# Shaping a minibinder against a Photorhabdus PemK/MazF toxin

The target is a PemK/MazF family toxin from a type II toxin-antitoxin system in Photorhabdus, or possibly one domain of it.

Target sequence: MAQQHKTIRFTPLATIGSIVWCRFPESVGMPGPKSRPALVIAVSPTDHAVIVVYGTSQKTHQIYPGEFLIQTTDIDFELTGLAYDTKFNLNNEVKLFYDSNWFEVAPAWRALPIPVTPRMGTLPASYYDAARRAAAHLKK

Starting binder, 93 residues: QKKMTAEDFDKAFEELMKIAKEGDEEAFYEYFNKYFSGDSFFSDDDSDDDSSLSFVDLFLLYLFLLSKVQNGSDESEEDEEIRREFLEKFRSR

Predicted starting complex, target first:
């Protein structure tokens, strides 16, 4: 019999501004086939859940409305825990329980200490203007 | 059906600005989540209501206030403009 996976609730709950390793859903209710960065834009302590937006290192030379870019050359990039130029898309947030159904422990890209939660890092406040400009093009 | 009012936001903003001027980043995270976590934004499963702050609005507010914590700036005119911008989201539509 295949090993049954038990849902593990990750603690503490991620905070707003966290960058987390997320099985971001491609279909409603279905964890994605592989993990990617996601940005926590809101939290629900009552539900032990977070609201996240999609991150990708693909096509980062093209920034569409609702997206903002984080570059490896930015002075505070190391705070993010990312390895590549990455863009986040503010258009389509999703609420996910902060547990092993939806998240994985962050990658150990030679980071110390070795991660034990999905949290990779934090979005620095220096991105406020970029995020505000991206948000100005959102449809509700 | 309690939603955050303009008065509630105003009080929260003032408190968080005081914490930011002290530069206490851990206190900032604690009190930000106290005022702006969950219950203000998850009481309605239908996302078609005109709630005063969207999740993205909340995120932008977070980044703005965090910049005050991390930079230690006491710029008051920009602070008042941002405060007014967010307060306008509590007007009826």
């Amino acid at each position: 019999m295949a090993q049954q996976h038990k849902t593990i609730r990750f603690t503490p709950l991620a905070t707003i501004g966290s960058i987390v390793w997320c099985r971001f859903p491609e279909s409603v209710g279905m964890p994605g086939p592989k993990s990617r960065p996601a940005l926590v834009i809101a939290v629900s302590p009552t539900d032990h859940a977070v609201i996240v937006v999609y991150g990708t290192s693909q096509k980062t030379h093209q920034i569409y409305p609702g997206e903002f870019l984080i570059q490896t050359t930015d002075i505070d990039f190391e705070l993010t825990g990312l390895a590549y130029d990455t863009k986040f898309n503010l258009n389509n947030e999703v609420k996910l329980f902060y547990d092993s159904n939806w998240f994985e422990v962050a990658p150990a890209w030679r980071a110390l200490p070795i991660p034990v939660t999905p949290r990779m890092g934090t979005l620095p406040a220096s991105y406020y203007d970029a995020a505000r400009r991206a948000a100005a093009h959102l449809k509700k | 059906q309690k939603k955050m009012t303009a008065e509630d936001f105003d009080k929260a903003f003032e408190e968080l600005m005081k914490i930011a001027k002290e530069g206490d980043e851990e206190a900032f995270y604690e009190y930000f989540n106290k005022y702006f976590s969950g219950d203000s934004f998850f009481s309605d499963d239908d996302s078609d209501d005109d709630s005063s702050l969207s999740f993205v609005d909340l995120f932008l507010l977070y980044l703005f206030l965090l910049s005050k914590v991390q930079n230690g700036s006491d710029e008051s005119e920009e602070d008042e403009e941002i405060r007014r911008e967010f307060l306008e989201k509590f007007r009826s539509r």

The target's site combines a hydrophobic patch (Ile16, Leu39, Ile41, Ile51), a strand edge at Val43 and a helix bearing Tyr128 and Arg132. The binder meets it mainly with helix 3 and the preceding loop.

All structures and binding verdicts here are predictions from computed models, not measurements. Mutations are always in the binder, and each trial is compared with the current lead, the best design so far.

## Around target Ile16

Q: What do p.Phe32Val, p.Phe42Tyr and p.Tyr62Phe do together?

A: The trial scores below the starting design. Val32 only grazes target Ile16, where phenylalanine packed, and Tyr42 loses contact with target Ser44. Phe62 lacks the hydroxyl that hydrogen-bonded to the target's Ile16 backbone. Any of these losses could contribute.

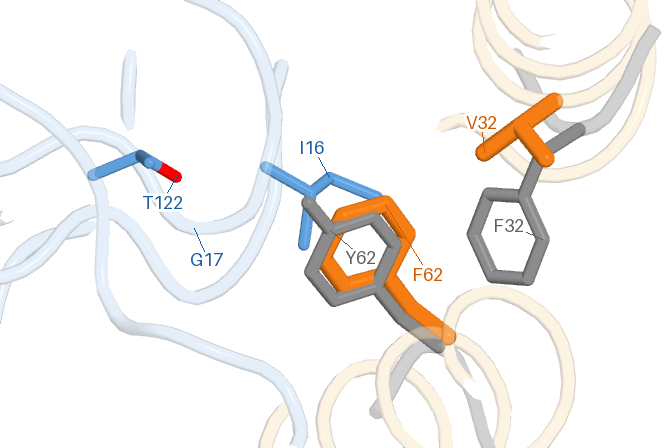
Binder p.Tyr62Phe and p.Phe32Val near target Ile16, Gly17 and Thr122, with old side chains gray, new ones orange and target residues blue. These views use one predicted model apiece and draw its polar contacts as dashes; the text follows the consensus of the predictions, so the two can differ.

Q: How do p.Phe32Trp and p.Ser40Val fare?

A: Predicted affinity is about the same. Despite its size, Trp32 only brushes target Ile16, while binder Tyr29 now packs there, perhaps compensating. Position 40 has no steady contact either way. The starting design stays the current lead.

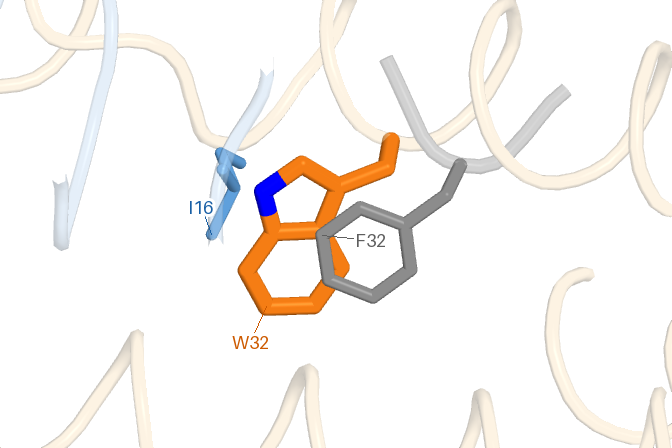
Binder p.Phe32Trp beside target Ile16.

## The strand edge and hydrophobic patch

Q: What comes of p.Gly38Val with p.Phe64Tyr?

A: This pair scores above the starting design and becomes the current lead. Val38 keeps glycine's backbone hydrogen bond to target Val43 and adds packing against target Ala42, Val43 and Ser44. Position 64 rests on target Tyr128 as before, so valine's added nonpolar surface is the likelier cause, though it is not isolated.

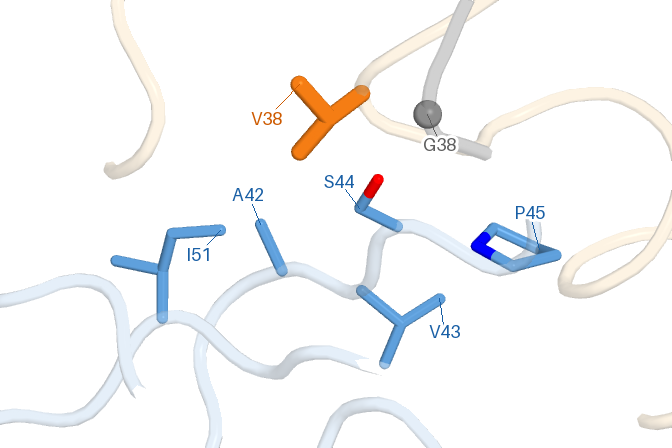
Binder p.Gly38Val with target Ala42, Val43, Ser44 and Ile51.

Q: What about p.Phe32Tyr, p.Val38Ala and p.Tyr64Phe?

A: They score level with the current lead and are not kept. Ala38 retains the backbone bond but packs only on target Ser44, and Phe64 leaves target Tyr128. Tyr32 still meets target Ile16, whose backbone gains a hydrogen bond from binder Tyr29. Gains and losses may cancel.

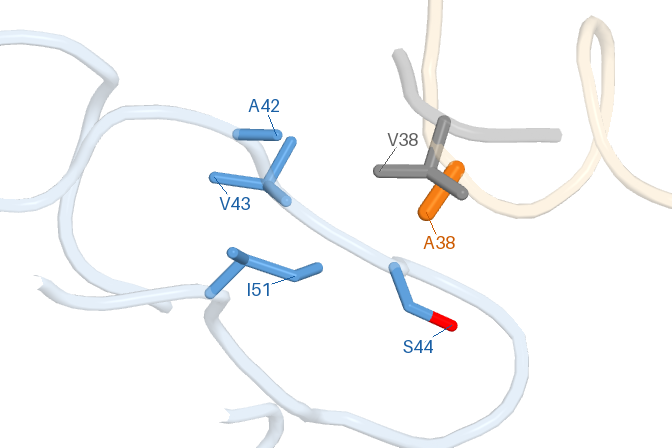
Binder p.Val38Ala with target Ala42, Val43, Ser44 and Ile51.

Q: How does the design respond to p.Ala6Val, p.Phe55Tyr and p.Ser67Glu?

A: Predicted affinity is higher, and all three carry forward. Ser67 merely grazed target Ala125, whereas Glu67 forms a salt bridge with target Arg132, albeit near the like-charged Asp129. Tyr55 keeps target Ile51 and Glu93 but releases Ile41 and Ala42. Position 6 has no steady contact. The new charge pair is a plausible, unproven explanation.

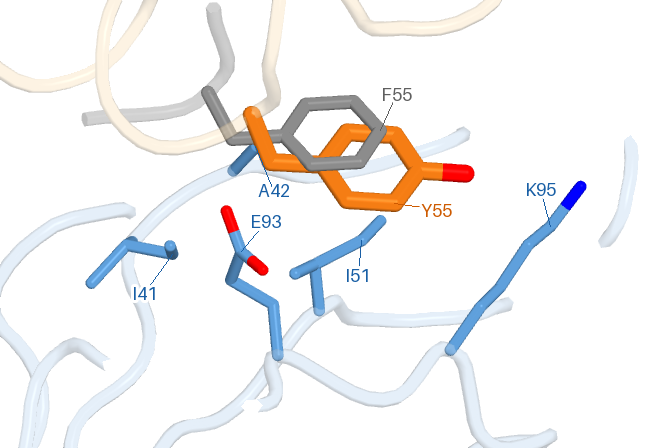
Binder p.Phe55Tyr among target Ile41, Ala42, Ile51, Glu93 and Lys95.

## Facing the target helix

Q: Where do p.Asp44Glu, p.Ser54Phe and p.Leu63Phe leave the design?

A: Far below the current lead. Glu44 loses aspartate's salt bridge to target Lys95, and Phe54 finds no steady partner. Phe63 spreads across target Leu123, Tyr128 and their neighbors, but its backbone no longer hydrogen-bonds to target Arg132. Binder Val38 also loses packing, so the bulkier ring may disturb the overall fit.

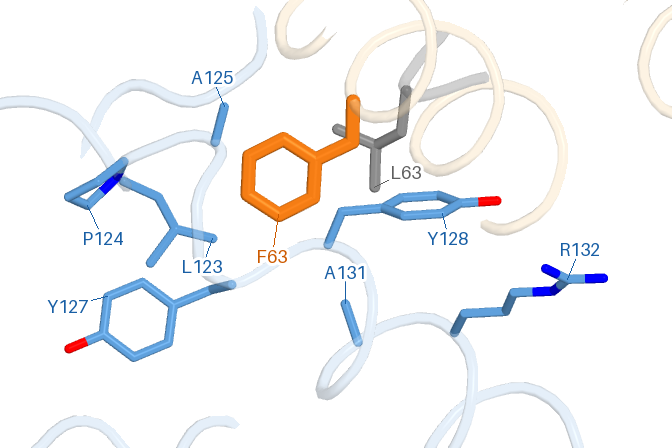
Binder p.Leu63Phe against target Leu123, Tyr128, Ala131 and Arg132.

Q: What is the effect of p.Tyr64Pro and p.Glu67Ser?

A: Predicted affinity hardly moves, and the current lead stands. Position 64 only skims target Arg132 before and after. Ser67 packs on target Tyr128, giving up both the Arg132 salt bridge and the repulsion from target Asp129. The bridge therefore looks dispensable here.

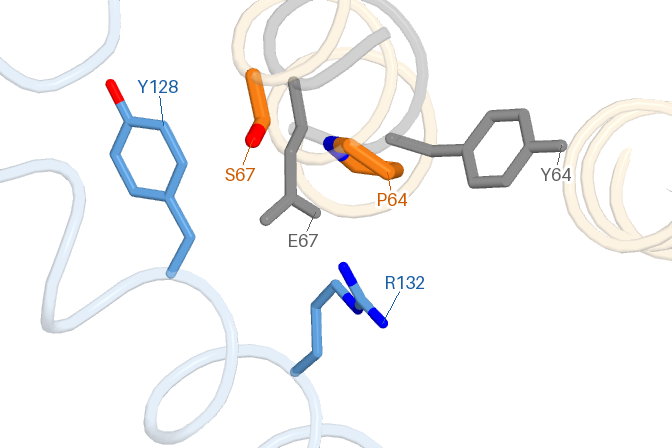
Binder p.Glu67Ser and p.Tyr64Pro near target Tyr128 and Arg132.

Q: How do p.Ser52Pro and p.Leu66Met compare?

A: They score about even with the current lead and are set aside. Met66 covers target Tyr128 as leucine did, a swap between flexible nonpolar side chains. Position 52 has no steady target contact in either form.

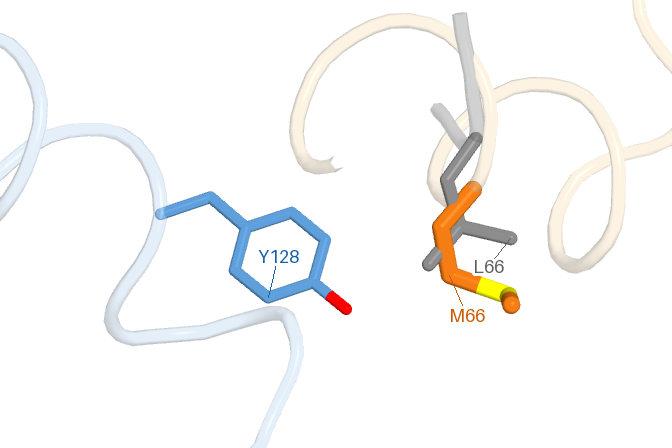
Binder p.Leu66Met beside target Tyr128.

## The middle of binder helix 3

Q: What follows from p.Phe32Leu, p.Phe59Leu and p.Leu60Lys?

A: Predicted affinity is much lower. Phe59 spanned target Ile16, Leu39 and Ile41, whereas Leu59 reaches Ile41 and Leu90. Leu32 also lets go of target Ile16. Lys60 keeps target Ala135 but leaves Arg132, whose positive charge may repel it. Thinner hydrophobic coverage probably contributes.

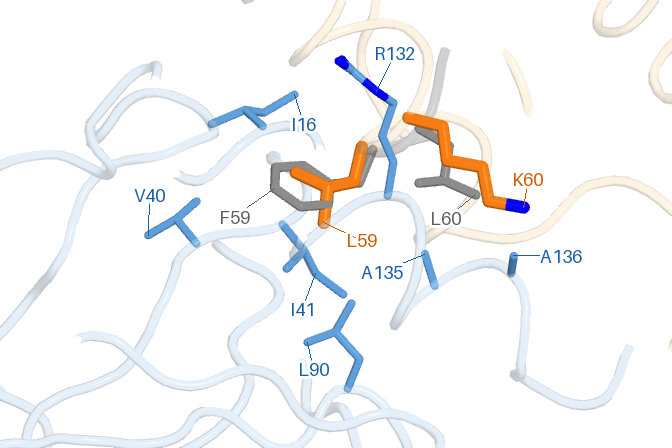
Binder p.Phe59Leu and p.Leu60Lys with target Ile16, Ile41, Leu90, Arg132 and Ala135.

Q: What happens with p.Tyr55Ala and p.Tyr64Gly?

A: The design scores below the current lead. Ala55 touches target Ile41 and Ile51 but cannot reach Glu93 as tyrosine did. Gly64 skims target Arg132 like its predecessor. Losing the ring at 55 may cost buried surface, and glycine may loosen the helix.

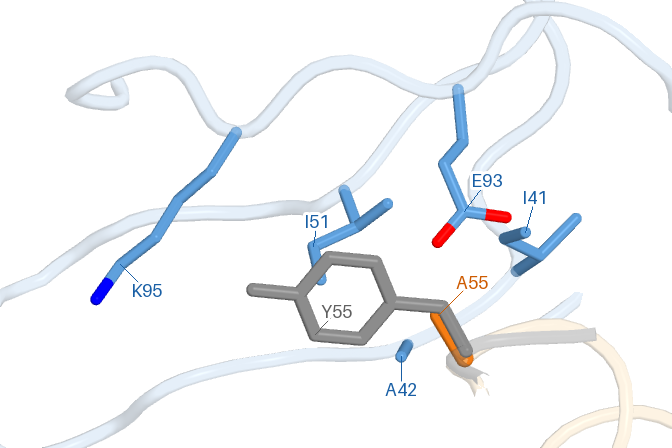
Binder p.Tyr55Ala among target Ile41, Ile51 and Glu93.

Q: And p.Phe59Lys with p.Leu63Ile?

A: This trial scores far below the current lead. The complex cannot be placed reliably, so its new contacts are unknown. Phe59 had covered the hydrophobic patch and Leu63 had met target Tyr128. Burying lysine's charge in that patch would be costly, although isoleucine's branched shape could also matter.

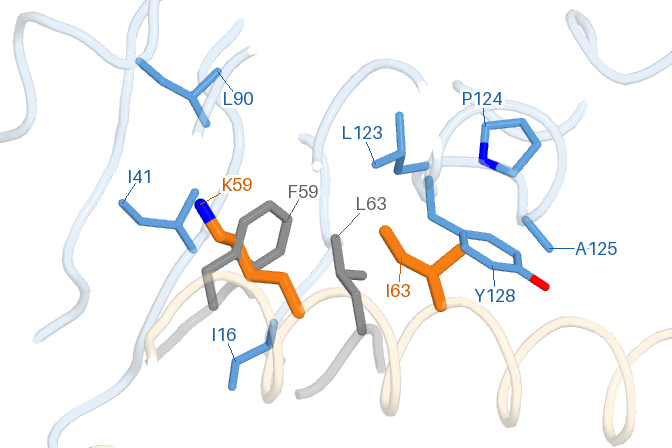
Binder p.Phe59Lys and p.Leu63Ile with target Ile16, Ile41, Leu123 and Tyr128.

## The interface rim

Q: What do p.Phe32His and p.Ser37Lys bring?

A: Predicted affinity is essentially unchanged, so neither is adopted. His32 has only a light touch on target Ile16, and Lys37 keeps target Pro45 while losing Val43. These edge positions appear to tolerate some polar substitution.

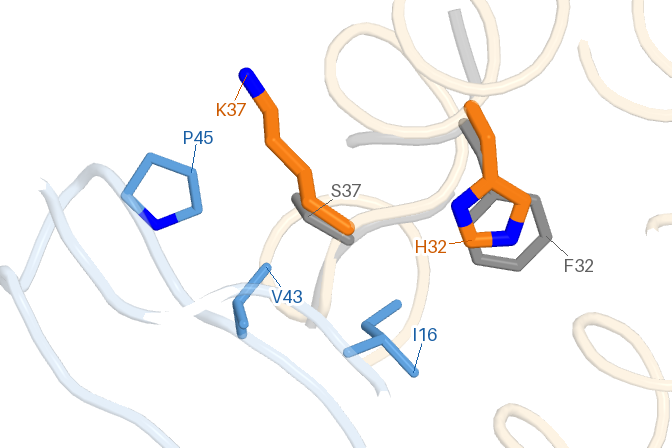
Binder p.Ser37Lys and p.Phe32His near target Ile16, Val43 and Pro45.

Q: How does p.Asp57Gly with p.Leu66Tyr turn out?

A: Predicted affinity is lower. Tyr66 packs on target Tyr128 as leucine did, and position 57 has no steady contact. Binder Ser37 and Val38 lose some packing, while Tyr29 engages target Ile16. The contacts leave the cause unclear, though glycine could weaken helix 3.

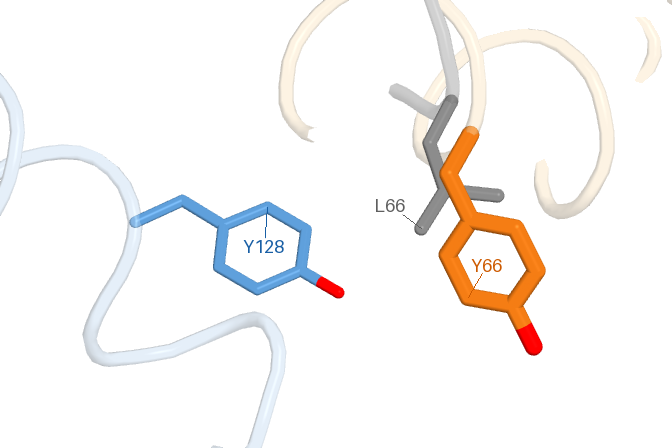
Binder p.Leu66Tyr beside target Tyr128.

Q: What results from p.Ser52Gly and p.Tyr64Phe?

A: The pair scores below the current lead. Position 52 still lacks a steady partner, and Phe64 grazes target Arg132 as tyrosine did. Binder Tyr29 gains contacts and Ser37 loses target Val43, but none of this clearly explains the drop.

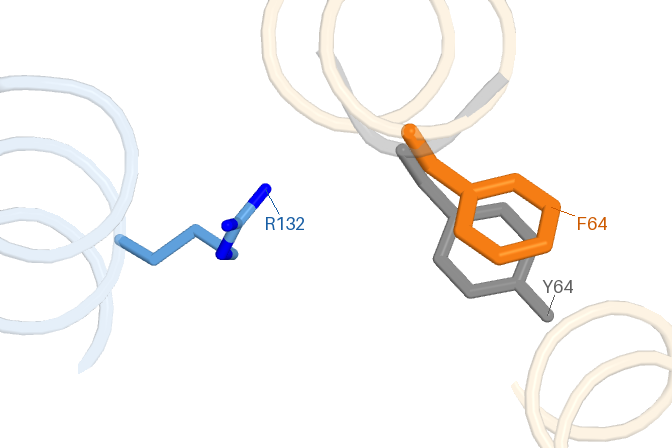
Binder p.Tyr64Phe near target Arg132.

Q: Where does p.Asn33Ala with p.Leu66Met land?

A: It scores above the current lead and replaces it. Ala33 drops asparagine's faint contact with target Ile16, and Met66 stays on target Tyr128. Binder Tyr29 packs on target Thr15 and Ile16 and hydrogen-bonds to the latter's backbone, but it also did so in lower-scoring trials. Since p.Leu66Met brought no gain alongside p.Ser52Pro, helix-favoring Ala33 is the likelier contributor.

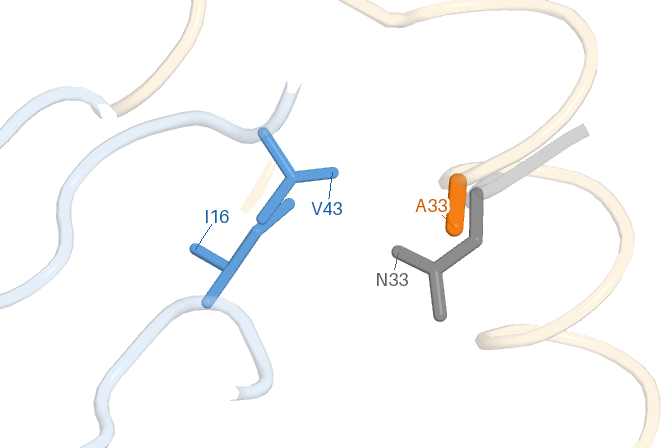
Binder p.Asn33Ala near target Ile16 and Val43.

## Outside the contact surface

Q: What do p.Asp48Ser and p.Glu78Leu change?

A: Predicted affinity stays about the same, and the current lead remains. Both remove a negative charge, but neither position holds a steady target contact before or after.

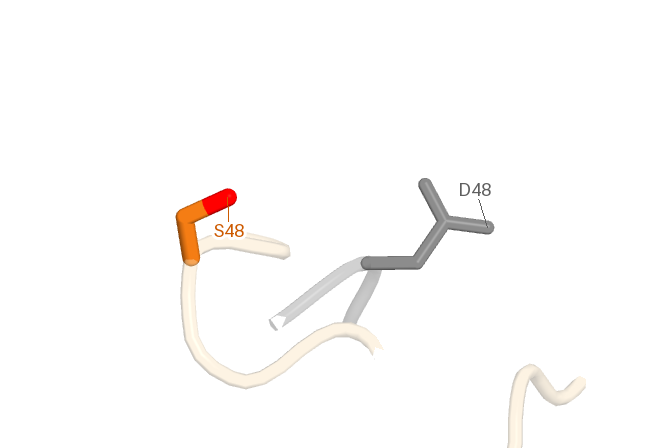
Binder p.Asp48Ser, with the old binder laid onto the new pose and no target residue close enough to draw.

Q: What about p.Tyr35His and p.Arg83Lys?

A: The trial scores on a par with the current lead and is not retained. These swaps preserve a ring and a positive charge, and neither residue steadily engages the target.

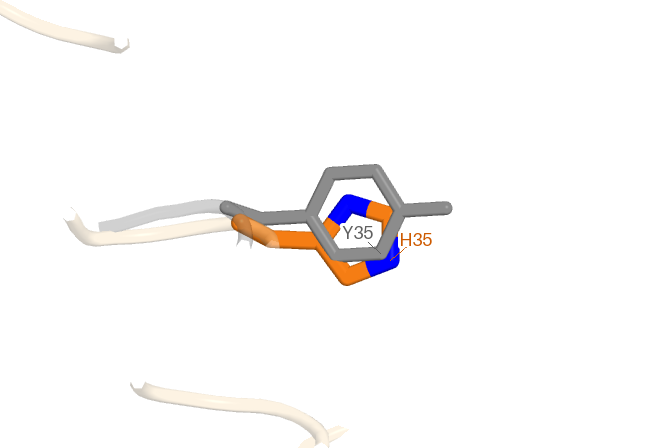
Binder p.Tyr35His, with no target residue close enough to draw.

Q: How do p.Asp46Glu and p.Glu85Phe perform?

A: Predicted affinity is lower. Neither position has a steady target contact, old or new, so the contacts offer no explanation. Replacing a charge with an aromatic ring might unsettle binder helix 4.

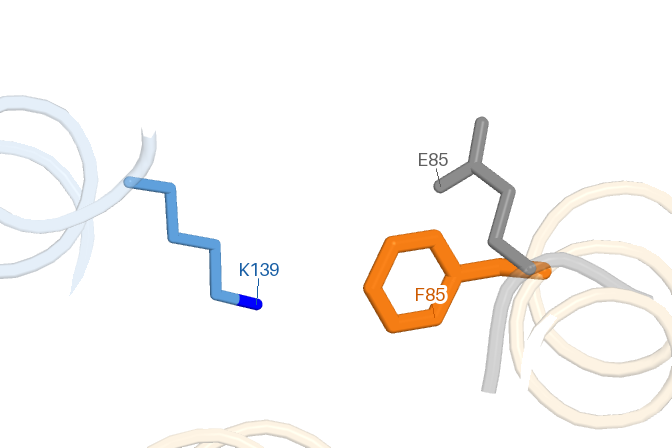
Binder p.Glu85Phe with target Lys139.

## What this target wants

The best design overall carries p.Ala6Val, p.Asn33Ala, p.Gly38Val, p.Phe55Tyr, p.Phe64Tyr, p.Leu66Met and p.Ser67Glu. Its predicted affinity is far higher than the starting design's, and its interface is modelled with confidence.

Final binder: QKKMTVEDFDKAFEELMKIAKEGDEEAFYEYFAKYFSVDSFFSDDDSDDDSSLSYVDLFLLYLYLMEKVQNGSDESEEDEEIRREFLEKFRSR

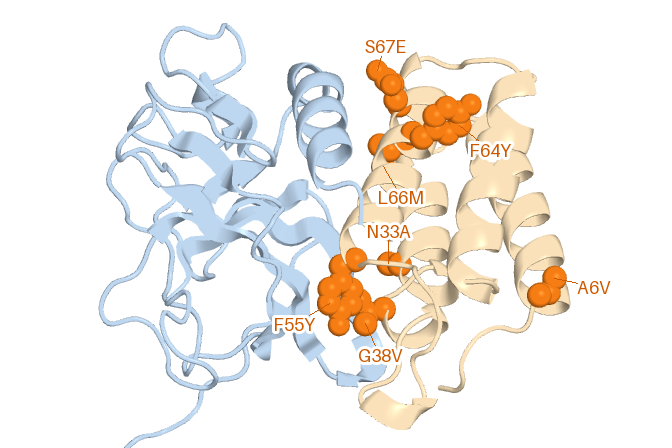
The final complex, with the target pale blue, the binder pale orange and side chains that differ from the start as orange spheres.

Because mutations came in groups, individual preferences are inferences. The predictions favor a hydrophobic face on binder helix 3: phenylalanine at 59 over target Ile16, Leu39 and Ile41, an aromatic at 55 on target Ile51, and leucines at 60 and 63 against the target helix. Methionine or leucine at 66 suits target Tyr128, while binder Tyr29, Phe32 and Tyr62 surround target Ile16.

In the binder loop, they favor a small nonpolar residue such as valine at 38, its backbone bonded to target Val43. Binder Asp39 hydrogen-bonds to target Ser44 and Thr46, and binder Asp44 pairs with target Lys95. At the rim, alanine suits position 33, and Glu67 can pair with target Arg132 but seems optional.

The predictions argue against lysine at 59 or 60, shrinking the rings at 55 or 59, replacing Leu63, and putting glycine into helix 3.